Client: What is the target, and where is the site?

Consultant: It is spermidine acetyltransferase, or possibly one domain of it. The site is a mostly helical surface with adjoining strands and loops.

Client: Here is the target sequence: MIRLEAITKDNFQECIYLDIEEDQKKFVAANIYSIAGAYVALTNKDFIPMIYAIYYKDIMVGFIAMSYELENGAYYYDVYRFMIDKRYQNKGYGKEALQKALEIIRTYPHGKASVVKVIYTKDNLKAKKIYESIGFKDTGSVNSDGEIIAQLHL

And the starting 65-residue minibinder: SEELEEIIELLMELIEDVEEGSISELEAAKRGVKIAKLTEEYMKGEVSLDKKGAEYAEAFIEANQ

Consultant: The structures are computed, not measured, so every binding effect is a prediction. Each mutant carries swaps in the binder and is compared with the parent sequence, the best design so far.

Client: Briefly, how does Ala29→Ser change binding?

Consultant: It boosts predicted binding. The starting design has no reliable placement, whereas Ser29, in helix 2, rests against target Val40 and hydrogen-bonds to its backbone. The added hydroxyl probably helps anchor the helix. This mutant becomes the parent sequence.

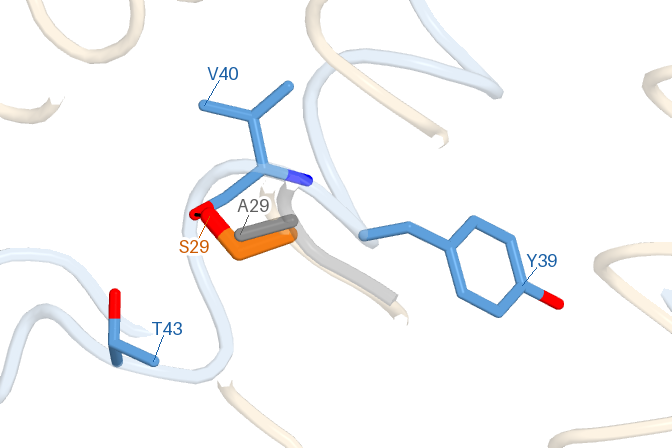
Ala29→Ser, with the old side chain gray, the new one orange, and target Tyr39, Val40 and Thr43 blue. Here and below, any dashes link polar atoms that lie close in one sampled model; the text goes by what most predictions agree on, which may be fewer bonds.

Client: With Leu26→Phe + Tyr56→Phe, would the complex be more or less stable?

Consultant: About equally stable in the model. Position 26 still only grazes target Thr43, and the ring at 56, in helix 3, still meets target Asn44 and Phe47, so its hydroxyl seems dispensable. Ser29 gains a hydrogen bond to target Thr43, but the parent sequence stays.

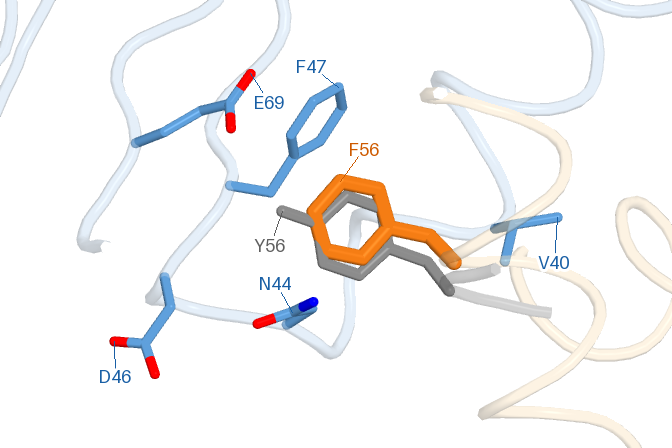
Tyr56→Phe near target Val40, Asn44, Phe47 and Glu69.

Client: Could Glu46→Leu weaken the interaction?

Consultant: Yes, it is predicted to, and the binder's position becomes uncertain. Glu46, in a loop, only brushes target Lys25. That contact explains little, though an acid may suit the lysine's surroundings better than a hydrophobic group.

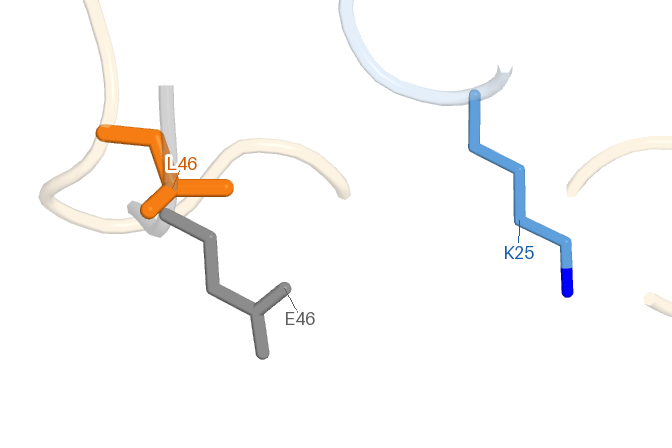
Glu46→Leu beside target Lys25.

Client: Does Leu4→Val + Ala36→Trp undermine what the parent sequence does well?

Consultant: Yes, modelled binding falls and no clear docking remains. Leu4 in helix 1 touches target Val28, and Ala36 in helix 2 sits against target Tyr33. Valine may fall short, or tryptophan may crowd the tyrosine.

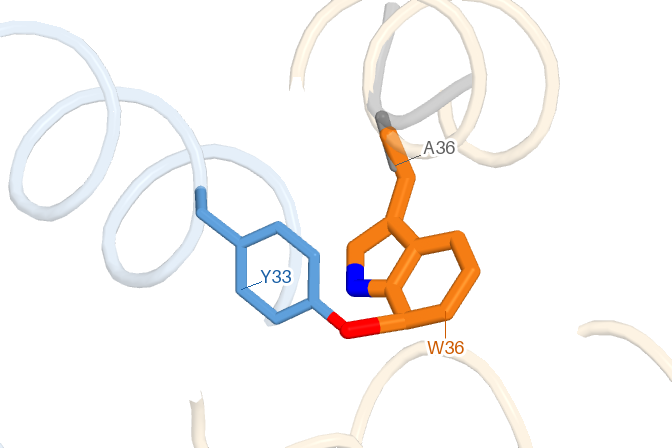
Ala36→Trp beside target Tyr33.

Client: Which direction does binding move with Ala28→Phe?

Consultant: Downward, by prediction. Ala28 in helix 2 lies at the fringe of target Tyr39 and Leu42. The mutant cannot be placed reliably, which suggests that a large ring lacks room there.

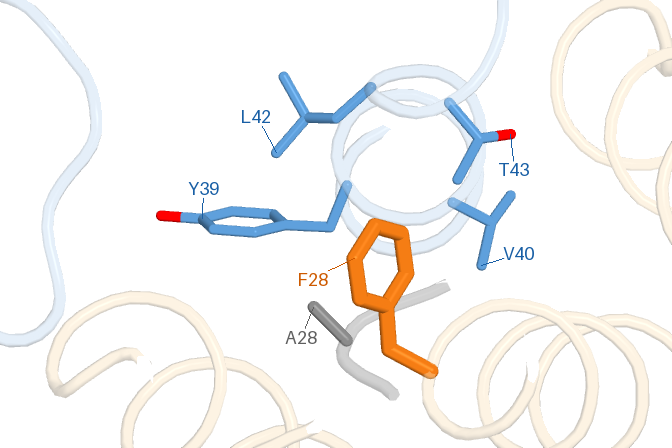
Ala28→Phe near target Tyr39, Val40, Leu42 and Thr43.

Client: What does Met12→Ser + Lys51→Pro do to binding?

Consultant: It leaves predicted binding about as is, though the binder shifts. Ser12 in helix 1 still touches target Phe12, while proline gives up Lys51's salt bridge to target Asp145. Neither the long methionine nor that bridge looks essential. The parent sequence stands.

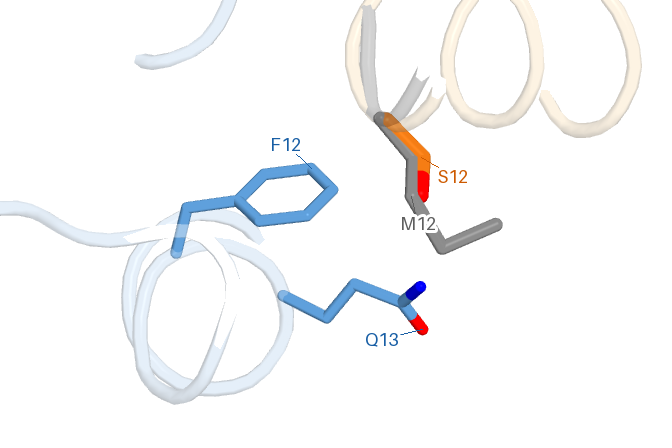
Met12→Ser beside target Phe12 and Gln13.

Client: Would Ile15→Met + Ser29→Arg + Leu49→Phe make the complex more or less stable?

Consultant: Less stable in the model, with no dependable binding mode. In the parent sequence, Ile15 nestles among target Thr8, Lys9, Phe12 and Tyr39, Ser29 bonds to target Val40, and Leu49 in the loop meets target Tyr33. Disturbing any of these could be responsible.

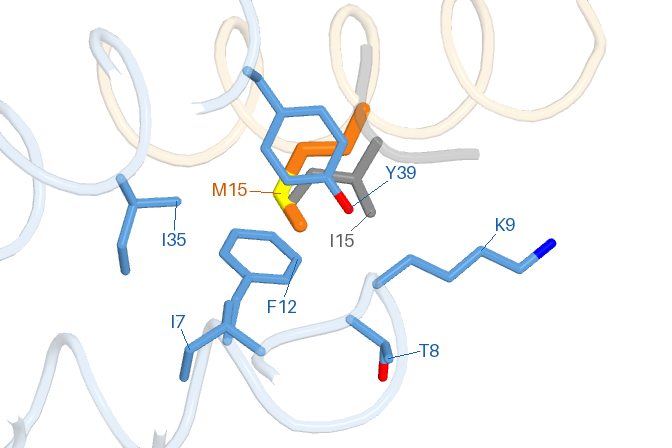
Ile15→Met near target Thr8, Lys9, Phe12 and Tyr39.

Client: Could Ser29→Arg alone weaken the interaction?

Consultant: Yes, it likely does, again leaving the placement unresolved. Arginine can donate hydrogen bonds but is probably too long for serine's spot against the backbone of target Val40. This swap could account for the previous loss, though that does not clear its companions.

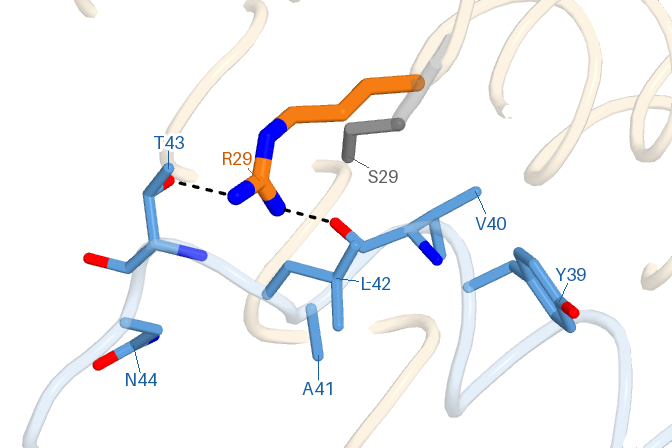
Ser29→Arg along target Tyr39 through Asn44.

Client: Does Leu11→Trp + Glu16→Lys + Tyr42→Glu undermine the parent sequence?

Consultant: Yes, predicted binding drops sharply, with no trustworthy docking. Leu11 fills a hydrophobic patch of target Phe12, Ile32 and Ile35, Glu16 adjoins target Lys9, and Tyr42 skims target Lys25. Tryptophan may overfill the patch and Lys16 may repel target Lys9, but the effects cannot be separated.

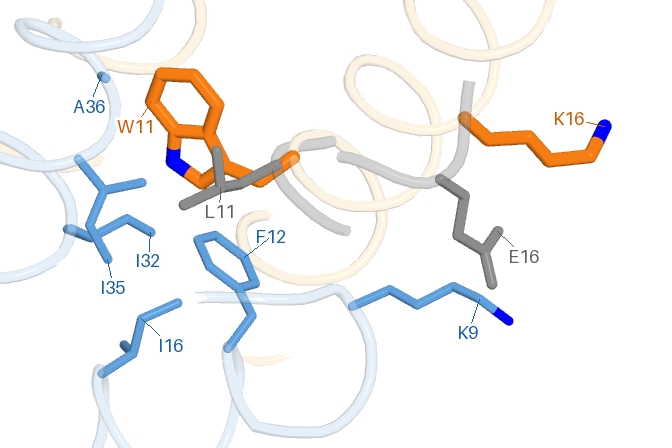
Leu11→Trp + Glu16→Lys near target Lys9, Phe12, Ile32 and Ile35.

Client: Which way does binding move with Ile8→Phe + Ala36→Lys + Phe60→Leu?

Consultant: Downward in the prediction, and the arrangement is left in doubt. Ile8 fits against target Phe12, Gln13, Ile16 and Tyr17, while Phe60 hardly reaches target Thr43. Extra bulk at 8, or at 36 against target Tyr33, is a plausible cause.

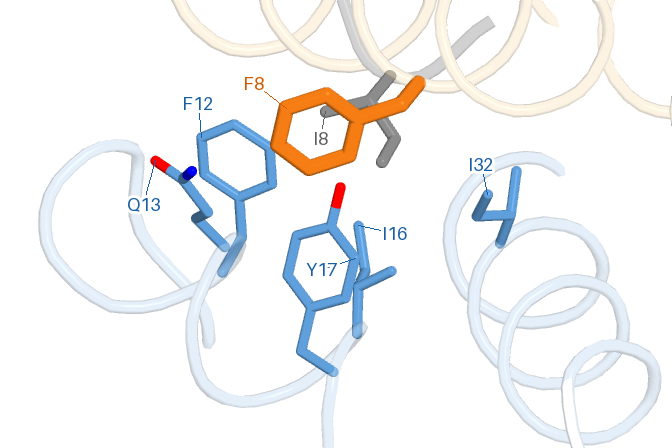
Ile8→Phe near target Phe12, Gln13, Ile16 and Tyr17.

Client: How does Leu11→Ala + Val18→Phe + Thr39→Lys change binding?

Consultant: It badly erodes predicted binding, and the binder finds no settled position. Alanine probably underfills Leu11's patch. The other swaps add bulk where Val18 meets target Tyr39, and charge where Thr39 meets target Ala29, Ile32 and Tyr33. Any could contribute.

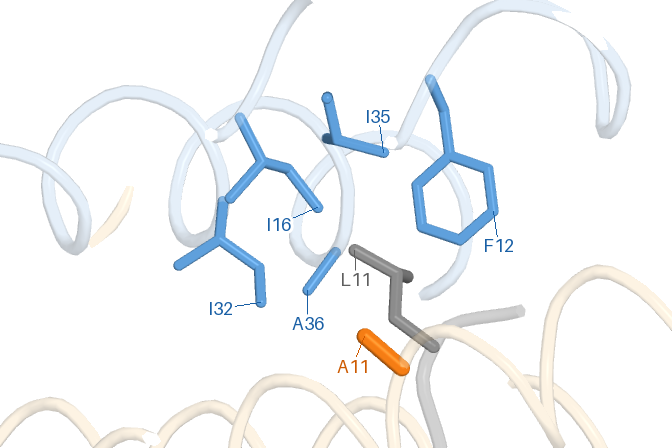
Leu11→Ala near target Phe12, Ile32 and Ile35.

Client: Is the complex more or less stable with Ile8→Val + Glu19→Ser + Tyr56→Val?

Consultant: Less stable, as modelled, with no clear docking. All three side chains shrink, which may thin the contacts of Ile8 around target Phe12, Glu19 with target Thr8 and Lys9, and Tyr56 with target Asn44 and Phe47. Glu19's hydrogen bond to the backbone of target Lys9 is also at risk.

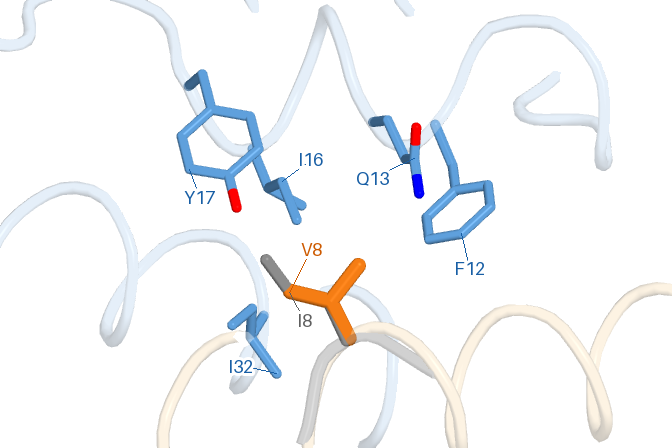
Ile8→Val near target Phe12, Gln13, Ile16 and Tyr17.

Client: Could Met12→Ser + Glu46→Asp + Gly53→Ala weaken the interaction?

Consultant: Unlikely; predicted binding stays similar. Ser12 again reaches target Phe12, and Asp46 keeps its charge but has no consistent partner. Position 53, in helix 3, trades a faint contact with target Tyr33 for one with target Gly37. These modest changes seem tolerated, and none is kept.

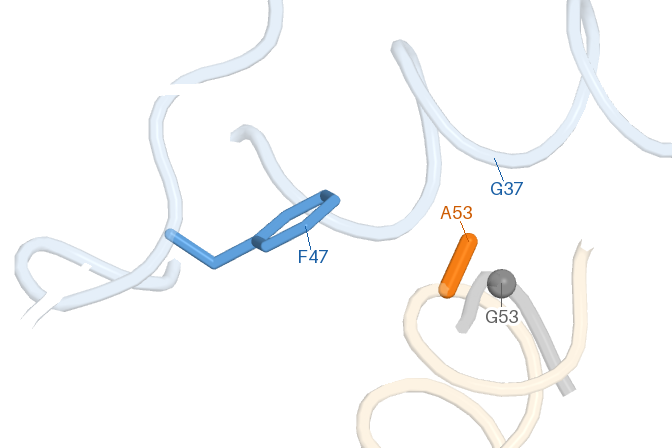
Gly53→Ala near target Gly37 and Phe47.

Client: Does Leu26→Ile + Gly32→Arg + Gly53→Leu undermine the parent sequence?

Consultant: Yes, severely in the model, leaving no credible placement. Leu26 only skims target Thr43. Gly32 lies near target Ala36 and Val40, and Gly53 near target Tyr33. Glycines let helices approach closely, so large replacements may push the proteins apart.

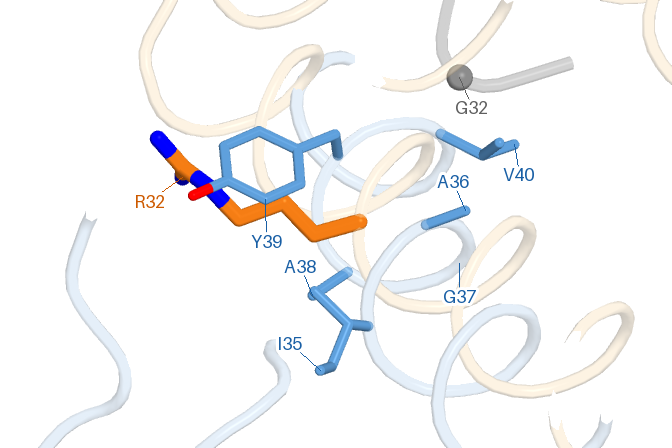
Gly32→Arg, laid onto the parent sequence's pose, along target Ile35 through Val40.

Client: Which direction does binding move with Ile35→Val + Tyr42→Phe + Tyr56→His?

Consultant: Upward, by prediction, and the binder shifts. In helix 2, Val35 keeps the contact with target Ala36, and Phe42 lies more fully against target Lys25 than tyrosine does. His56 loses the contacts with target Asn44 and Phe47, so the contacts do not clearly explain the gain. All three swaps enter the parent sequence.

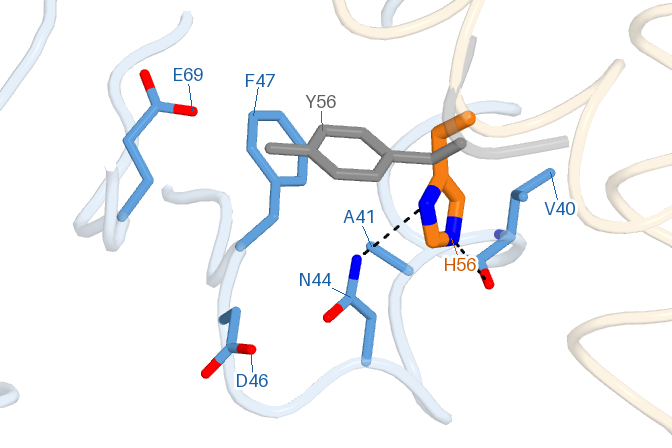
Tyr56→His near target Val40, Ala41, Asn44 and Phe47.

Client: What does Gly53→Ser + His56→Trp do to binding?

Consultant: It greatly boosts predicted binding. Where histidine has no regular partner, Trp56 contacts target Gly37, Ala41, Phe47, Pro49, Ser67 and Tyr80, its broad ring apparently filling a largely hydrophobic hollow. Ser53 firms up the contact with target Tyr33. As the binder shifts, Ser29 gains hydrogen bonds to the backbone of target Tyr39 and Thr43, and Glu46 forms a salt bridge with target Lys26. Both swaps are kept and share the credit.

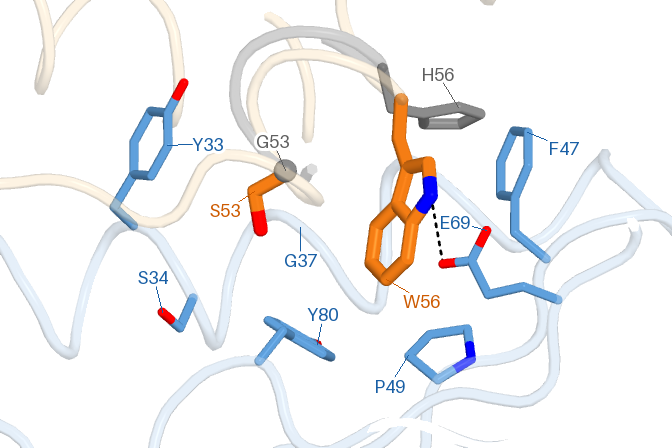
His56→Trp + Gly53→Ser near target Tyr33, Gly37, Phe47, Pro49 and Tyr80.

Client: Which design is best overall?

Consultant: That one, with a confidently modelled interface and far better predicted binding than the start. It carries Ala29→Ser + Ile35→Val + Tyr42→Phe + Gly53→Ser + Tyr56→Trp.

Its sequence is: SEELEEIIELLMELIEDVEEGSISELEASKRGVKVAKLTEEFMKGEVSLDKKSAEWAEAFIEANQ

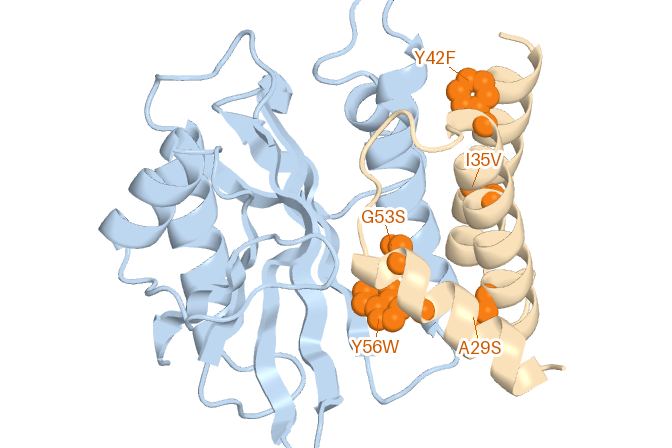
The final complex, with the target pale blue, the binder pale orange, and side chains that differ from the start as orange spheres.

Client: So what does this target want from a binder?

Consultant: The predictions favor a small hydrogen-bonding serine at 29, facing the backbone of target Tyr39, Val40 and Thr43, and tryptophan at 56, beside target Phe47 and Tyr80, together with serine at 53. They favor keeping the medium-sized hydrophobics Ile8, Leu11 and Ile15 around target Phe12, and compact Ala36 and Thr39 against target Tyr33. Complementary charges line the edges: binder Glu19, Glu46, Lys51 and Lys52 pair with target Lys9, Lys26, Asp145 and Glu69, respectively, though the Lys51 bridge appears optional.

The clearest swaps to avoid are arginine at 29, phenylalanine at 28 and leucine at 46, each unfavorable alone. Bulk at 32, 36 or 53 and resizing 8 or 11 also look risky, though that evidence comes only from combined swaps.